The surface that this antibody Fv covers is a run of loops on one face of a small domain, where greasy side chains and prolines sit close to two arginines, with a few acidic groups and a histidine towards the edges. It belongs to lethal(3)malignant brain tumor-like protein 3, a chromatin-associated protein. The structures came from a model, and the binding outcomes were computed from those modelled interfaces; nothing here was measured.

Target sequence: MKLEVVDPRVPFLIRVASISEVKGHQVRVSFDGWPDELAVWMDDDSPDIHPVGWCLKTGHPLEPPLSEYHWV
Starting design, HC and LC: VH: QVQLQQSGAEVKKPGESLKISCEASGYTSKKLYIGWVRQMPGKGLEWMGIIDINLGDTRYSPPFQGQVTITADRSITTAYLEWSSLKASDTAMYYCARIYVEDELLTVDPWGQGTLVTVSS VL: DIQMTQSPDSLAVSLGERATINCESSQTLLFLPLNLDELAWYQQKPGQPPKLLISWASTRASGVPDRFSGSGSGTSFTLTISSLQAEDVAVYYCQQLMKYPYTFGQGTRLEIK

The predicted pose of the binder on its target:
Amino acid sequence: MKLEVVDPRVPFLIRVASISEVKGHQVRVSFDGWPDELAVWMDDDSPDIHPVGWCLKTGHPLEPPLSEYHWV
Amino acid sequence: QVQLQQSGAEVKKPGESLKISCEASGYTSKKLYIGWVRQMPGKGLEWMGIIDINLGDTRYSPPFQGQVTITADRSITTAYLEWSSLKASDTAMYYCARIYVEDELLTVDPWGQGTLVTVSS
Amino acid sequence: DIQMTQSPDSLAVSLGERATINCESSQTLLFLPLNLDELAWYQQKPGQPPKLLISWASTRASGVPDRFSGSGSGTSFTLTISSLQAEDVAVYYCQQLMKYPYTFGQGTRLEIK
Repeated sequence: MKLEVVDPRVPFLIRVASISEVKGHQVRVSFDGWPDELAVWMDDDSPDIHPVGWCLKTGHPLEPPLSEYHWV
Repeated sequence: QVQLQQSGAEVKKPGESLKISCEASGYTSKKLYIGWVRQMPGKGLEWMGIIDINLGDTRYSPPFQGQVTITADRSITTAYLEWSSLKASDTAMYYCARIYVEDELLTVDPWGQGTLVTVSS
Repeated sequence: DIQMTQSPDSLAVSLGERATINCESSQTLLFLPLNLDELAWYQQKPGQPPKLLISWASTRASGVPDRFSGSGSGTSFTLTISSLQAEDVAVYYCQQLMKYPYTFGQGTRLEIK
């Protein structure tokens, strides 16, 4: 299930993410294009979690997927 | 190129209100973020909060949530730090700084010159 | 919140000698997609705002002398001044930019011995 979630590094950015795991009232949020190690646990009712289409409806910018790792 | 100009020093009494400013000038990207930093006399730097000038969204560090209000005026690219009722413990130097985000990398530069706020009887 | 701890709290170093300041974070600062640490170093001289010295653990900001260098990764970082000058007397701060709020170390006061 895709979601639109506030970036934990820069709280004004919203990125596409998915829930990879559920544990009680917590969900594990995996950001598209980020390695799984950077997934974050959030409360399932966090105001920083939005449904797909929220940015389009509200006019808030949605960040593009992070580029793949580049050649060294 | 980008410069941050803060309002002048303030001498206030406990219980008074205060609003200080940080004006950004120069080439400004669509993502203009301004942070506020407190430095109490003889102490270190404390991150207070951040505002997106263009969207008006704010976030606070926990100790400052409910203690100050950060606002902006997008039309003049200015951020504000406000107290509704000053305490003697608010005596400090207050800096603003730009948070610049490029290619997912963060930089805090430049810094304003600082605004000294003195609260005493 | 990520806690940042500097050591030592103060040090005195003779002119021309090497100064080393350490910074440790309670969580990793490594942003894996870019393989860079979100750690900055600042210099603050009396009566002045902080000045950016180092970004991303090791990248010197424009106009910063070559004697300043940053190293480390993950949770442990070092600022090195290879040959101390009189004008380097200041307080030095590290700051993490990996997770909001962007917390600072407590500062390290550097003096001439």

Numbering is sequential along each chain, not an antibody scheme. In the starting model, the HC covered target F12 with Y33, I50, D52, D57 and R59, while V101 and L106 sat against target V10. HC E104 paired with target R9 and R15, HC K31 with target E63, and HC R59 with target D48. The LC added F31 and P33 over target W34, P35, L38 and L66, E38 paired with R9, and Y100 and Y102 near P8, R9 and P11. Each mutant below was made from the running best and compared with it.

The first mutant carried one edit, HC L106I, in CDR-H3. The leucine had packed against target V10. The mutant was superior by the score, so I106 was carried forward. The isoleucine kept V10 and also reached target R9. The two residues are equally greasy and equal in size, so the branched shape probably fits slightly better here.

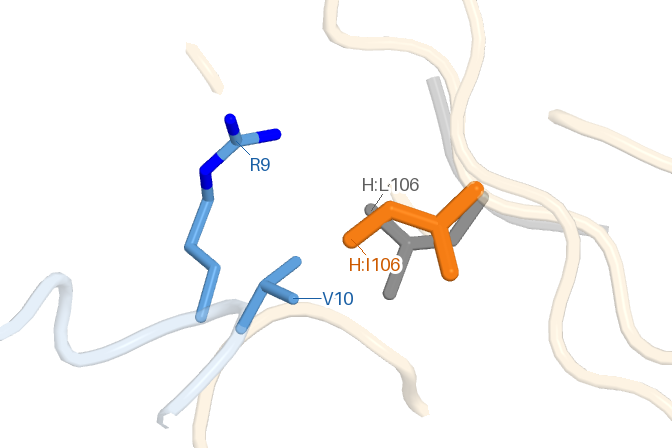
HC L106I near target R9 and V10, with the old side chain in gray, the new one in orange and the target in blue. These views use one predicted model apiece and draw its polar contacts as dashes; the text counts only contacts that most of the models share.

The next mutant paired HC T58A with LC Y102L. T58 had only grazed target F12, while the Y102 side chain hydrogen-bonded to the backbone of target R9. Predicted affinity was far lower, and neither edit was kept. The model gave no reliable placement for the complex, so there were no new contacts to read. Leucine cannot make the tyrosine's hydrogen bond, which is a plausible cause, but the pair was not separated.

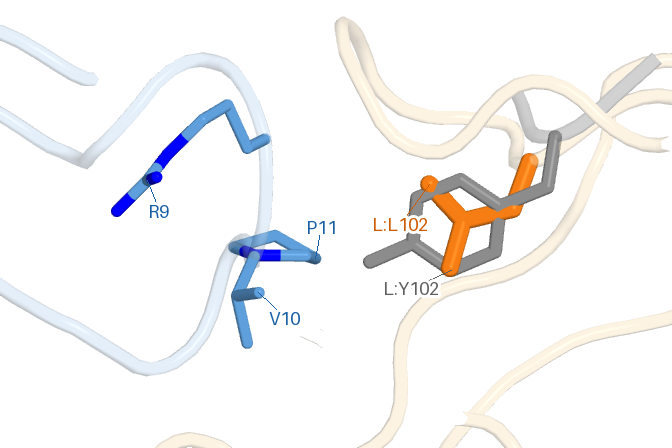
LC Y102L near target R9, V10 and P11.

LC A57G was then tried alone, in CDR-L2, where the alanine had no steady contact with the target. The edit was predicted to be neutral, and the running best stayed in place. Glycine touched nothing either. LC P33 lost its contact with target W34 in this model, at no visible cost.

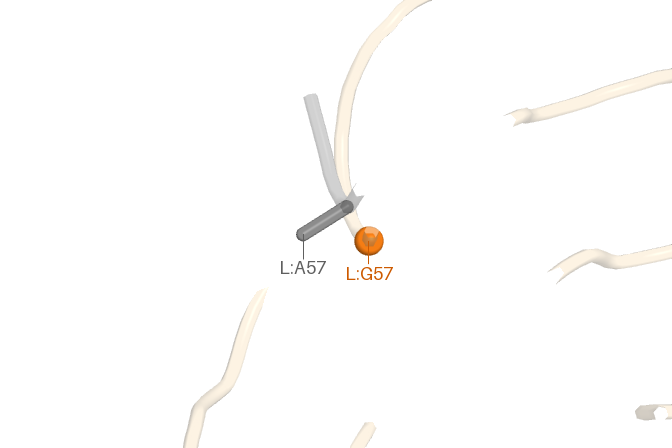
LC A57G, with no target residue close enough to be drawn.

Another mutant combined LC F31Y and LC Y100T. F31 had packed against target R9, W34 and L38; Y100 had shared a backbone-to-backbone hydrogen bond with P8 and packed on P11. By the score, this mutant was far inferior, and it was dropped. Y31 kept R9 and L38 but lost W34, while T100 kept both of its contacts. The contacts alone hardly account for so large a drop; the polar hydroxyl added at 31 and the ring lost at 100 may both have contributed.

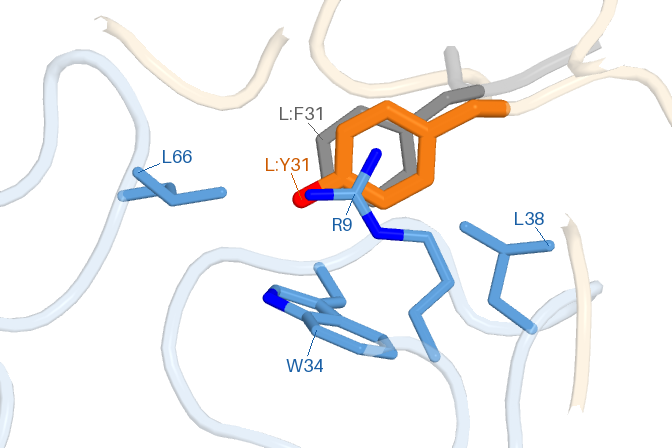
LC F31Y near target R9, W34, L38 and L66.

LC L34F and LC L97R came together next. L34 had no steady contact with the target, and L97 only brushed target R9. Predicted affinity was about unchanged, and the running best was retained. F34 made light contact with target L66 and Y69, and R97 still only brushed R9. The salt bridge from HC K31 to target E63 was missing from this model, and the contacts do not show why that cost nothing.

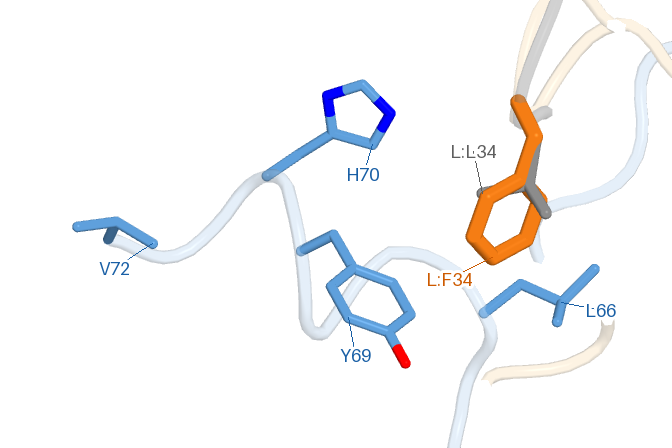
LC L34F near target L66, Y69, H70 and V72.

Three edits followed in one mutant: HC D57N, HC I106P and LC P33S. D57 had packed on target F12, I106 on R9 and V10, and LC P33 on W34, P35 and L66. The combination was predicted to be deleterious and was not carried forward. N57 still met F12, P106 kept V10 but lost R9, and S33 made only loose contact with its surroundings. A small polar serine is a likely poor match for that greasy patch, although the proline at 106 could also have hurt.

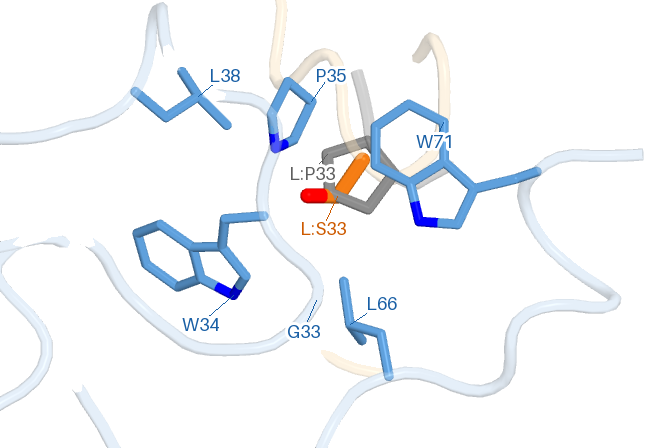
LC P33S near target G33, W34, P35, L38, L66 and W71.

HC I50K, HC D57I and LC L34F were then combined. I50 and D57 had both packed on target F12, and L34 had no steady contact. The mutant was far inferior by the score, leaving the running best unchanged. No trustworthy pose came out of the model. Putting a charged lysine where isoleucine had faced F12 is the likeliest problem, but the three edits were never tested apart.

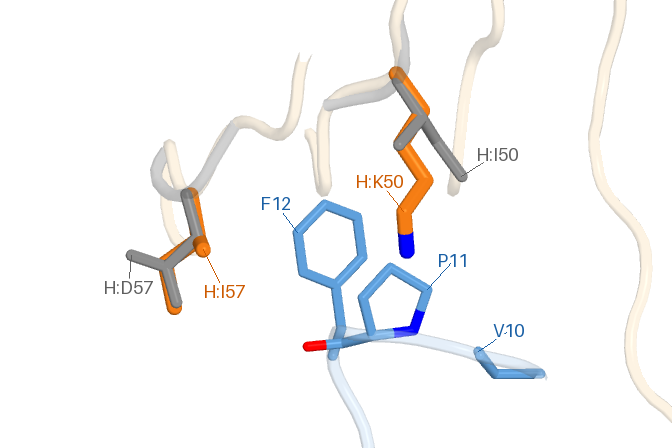
HC I50K and HC D57I, laid onto the earlier design's pose, near target V10, P11 and F12.

The following mutant held HC I50V, HC D57E and LC K99F. I50 and D57 had packed on target F12, and K99 had lightly touched P8 and R9. Together they were predicted to be beneficial, and all three were carried forward. V50 stayed on F12, E57 hydrogen-bonded to target H60, and F99 packed on P8 and R9. HC E104 also gained contact with R15 and W34. Replacing a positive charge beside R9 with an aromatic ring probably helped, though the mutant does not show how much each edit gave.

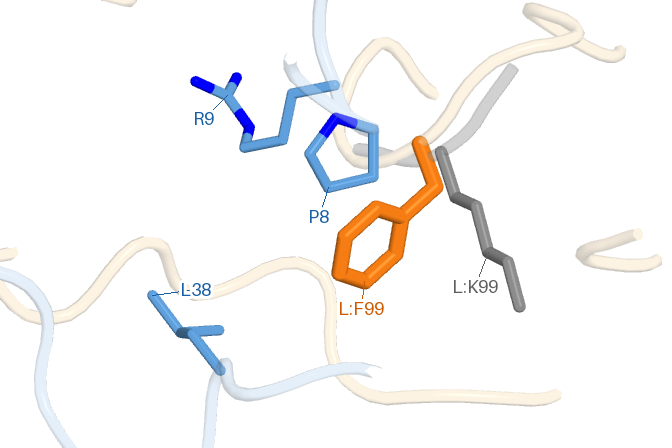
LC K99F near target P8, R9 and L38.

LC F99R, a single edit, went back to that CDR-L3 position, where the phenylalanine packed on target P8 and R9. Predicted affinity was lower, and F99 stayed. R99 only skimmed P8 and R9, and HC E104 lost its packing on R15 and W34. A positive charge close to R9 is the probable drawback. Since nothing else changed, phenylalanine is favored over arginine here.

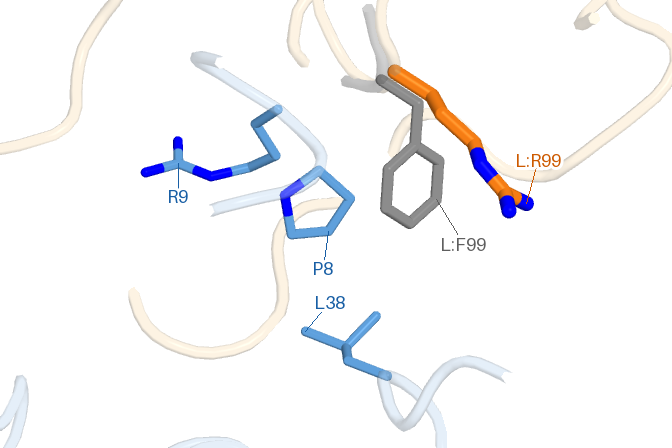
LC F99R near target P8, R9 and L38.

HC V101W, HC I106W and LC P33L were introduced together. V101 had packed on target V10 and F12, I106 on V10, and LC P33 on P35, L38 and L66. The score put this mutant far below the running best, and none of the edits was kept. W101 reached R9, V10 and L13, W106 stayed on V10, and L33 touched P35, L66 and W71. Meanwhile, HC E104 lost its packing on R15 and W34. The bulk of two tryptophans may have pushed neighbors out of place.

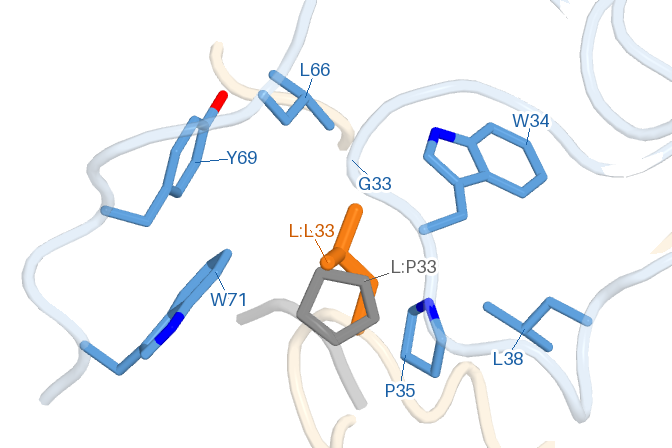
LC P33L near target G33, W34, P35, L38, L66, Y69 and W71.

LC F31I, LC L34A and LC Y102V made up the next mutant. F31 had packed on target R9, W34, L38 and L66, L34 had no steady contact, and the Y102 side chain had hydrogen-bonded to the backbone of R9. This combination was predicted to be strongly deleterious, and the running best stood. The complex again could not be placed with confidence. Valine, like the leucine tried earlier at 102, cannot form the hydrogen bond, but the loss of the ring at 31 is an equally open explanation.

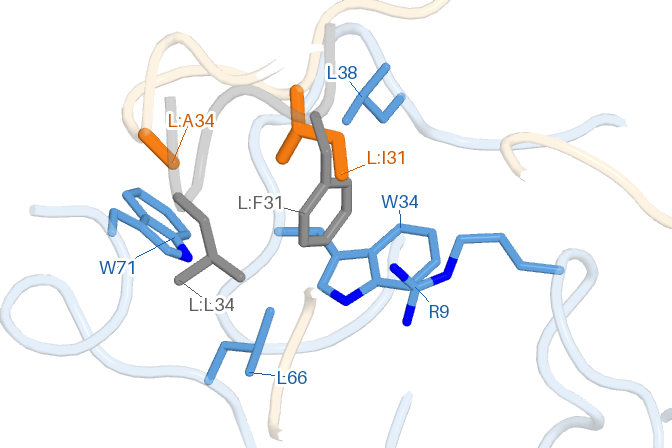
LC F31I and LC L34A near target R9, W34, L38, L66 and W71.

HC Y33F, LC P33T and LC Y100D were tested as a set. HC Y33 had packed on target F12, LC P33 on P35, L38 and L66, and Y100 had paired backbone to backbone with P8 while packing on P11. The mutant was inferior by the score, so the running best was kept. F33 still packed on F12, T33 swapped L38 for W71, and D100 held P11 but lost the hydrogen bond with P8. Losing the aromatic ring at 100, as with the earlier threonine, is one plausible reason.

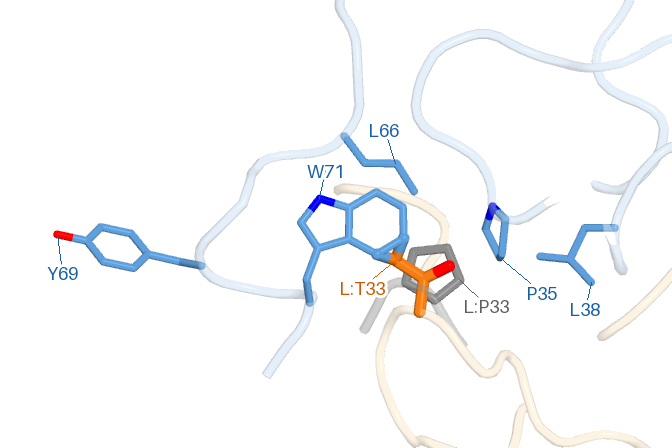
LC P33T near target P35, L38, L66, Y69 and W71.

The next mutant joined HC K31Y, HC E104Y and LC P33I. K31 had formed a salt bridge with target E63. E104 had bridged R9 and R15, hydrogen-bonded to R9 through its backbone, and packed on R15, W34 and L66. LC P33 had packed on P35, L38 and L66. Predicted affinity was lower, and these edits were discarded. Y31 found no steady contact; Y104 kept the backbone bond to R9 and hydrogen-bonded to R15, but both of its salt bridges were gone. I33 touched more residues than the proline had. The lost charges are the likely cause.

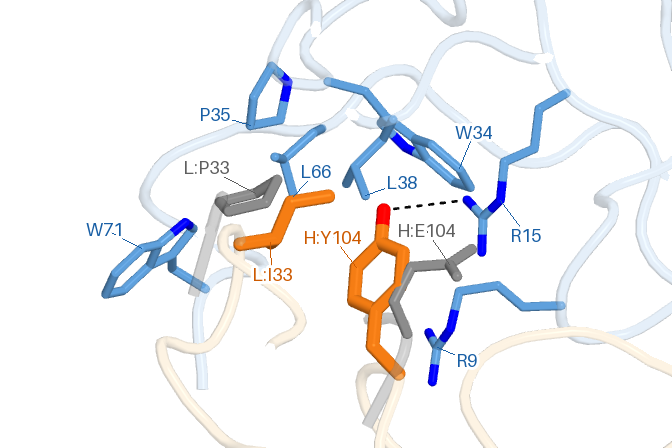
HC E104Y and LC P33I near target R9, R15, W34, P35, L38, L66 and W71.

HC K31R and LC E38D were then paired. K31 had bridged target E63, and E38 had both bridged and packed on R9. The mutant was superior by the score and became the running best. R31 kept the bridge to E63 and D38 the one to R9, though D38 no longer packed there. HC D52, E57 and R59 all gained contact with F12. Both edits preserved charge, which probably made them tolerable, but the contacts do not say which one brought the gain.

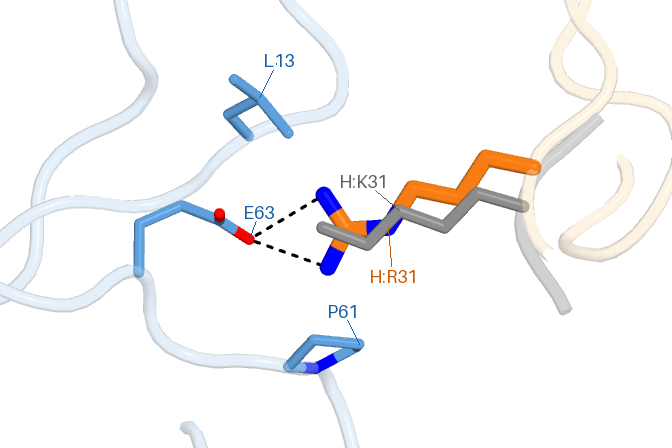
HC K31R near target L13, P61 and E63.

HC V50I was tried alone, at the CDR-H2 position where the valine packed on target F12. It was predicted to be neutral, and V50 remained. Isoleucine packed on F12 as well, while the hydrogen bond from HC E57 to H60 disappeared and HC I106 regained R9. Both residues are greasy and similar in size, which likely explains the tie.

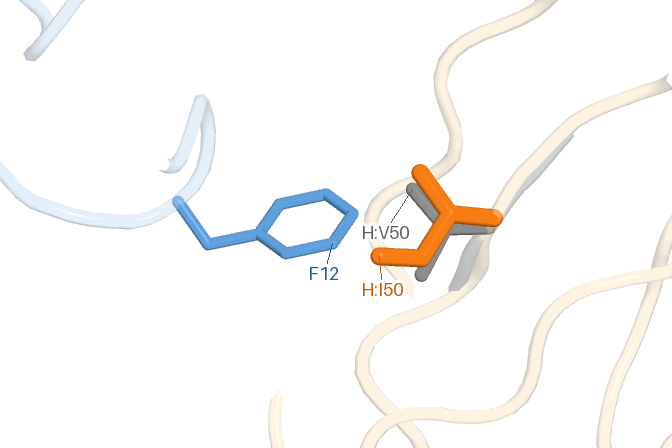
HC V50I near target F12.

HC D52W, LC M98F and LC Y102W formed another mutant. D52 had packed on target F12, M98 had hydrogen-bonded to R9 through its backbone, and the Y102 side chain had bonded to the backbone of R9. The score barely moved, so the running best was not replaced. W52 covered F12, H60 and P61, F98 kept its backbone bond and added L38, and W102 kept its hydrogen bond and added P11. HC L55 lost H60, which may have offset some of the new contact.

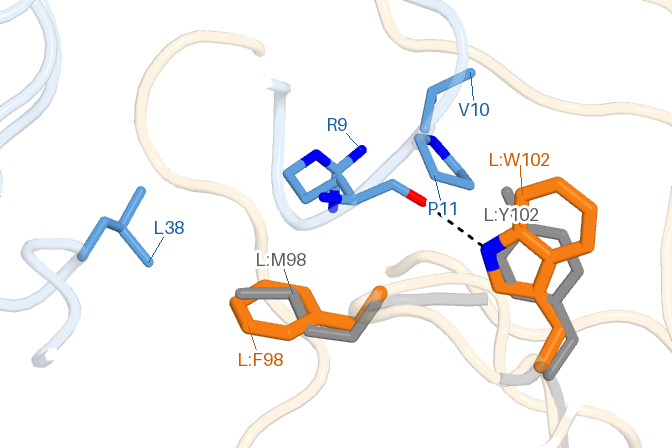
LC Y102W and LC M98F near target R9, V10, P11 and L38.

The overall best was therefore the design with HC K31R, I50V, D57E and L106I and LC E38D and K99F. It was far superior to the start by the score, though its modelled interface is only moderately confident.

Final design, HC and LC: VH: QVQLQQSGAEVKKPGESLKISCEASGYTSKRLYIGWVRQMPGKGLEWMGVIDINLGETRYSPPFQGQVTITADRSITTAYLEWSSLKASDTAMYYCARIYVEDELITVDPWGQGTLVTVSS VL: DIQMTQSPDSLAVSLGERATINCESSQTLLFLPLNLDDLAWYQQKPGQPPKLLISWASTRASGVPDRFSGSGSGTSFTLTISSLQAEDVAVYYCQQLMFYPYTFGQGTRLEIK

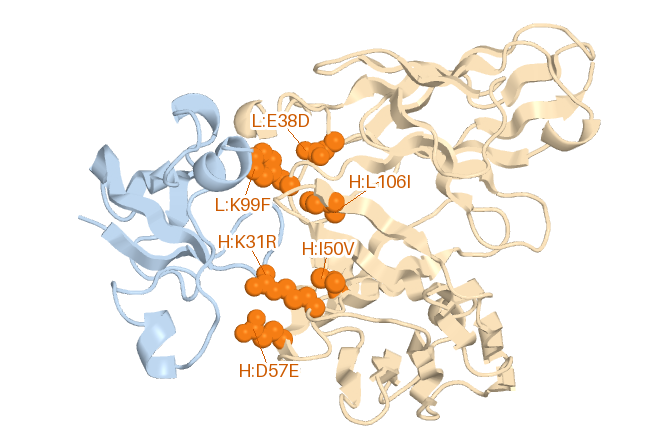
The whole final complex, target in pale blue and binder in pale orange, with side chains that differ from the start as orange spheres.

Taken together, the predictions favor a binder that surrounds target R9 with acids and aromatics. HC E104 and an acid at LC 38 supply the negative charge, and LC 99 favors phenylalanine over arginine. LC 102 seems to need a ring that can also hydrogen-bond: tryptophan was tolerated in a neutral set, whereas leucine and valine appeared only in far inferior ones. Target F12 calls for a modest greasy residue at HC 50, where valine and isoleucine tied. Target V10 suits isoleucine at HC 106, slightly better than leucine. A positive charge at HC 31 can answer target E63. Against W34, P35, L38 and L66, the predictions favor keeping LC F31 and P33, since every mutant that changed either was inferior, though always alongside other edits. The things to avoid are positive charge at LC 99 and, with less certainty, lysine at HC 50, tryptophans packed into CDR-H3, and loss of the ring at LC 100.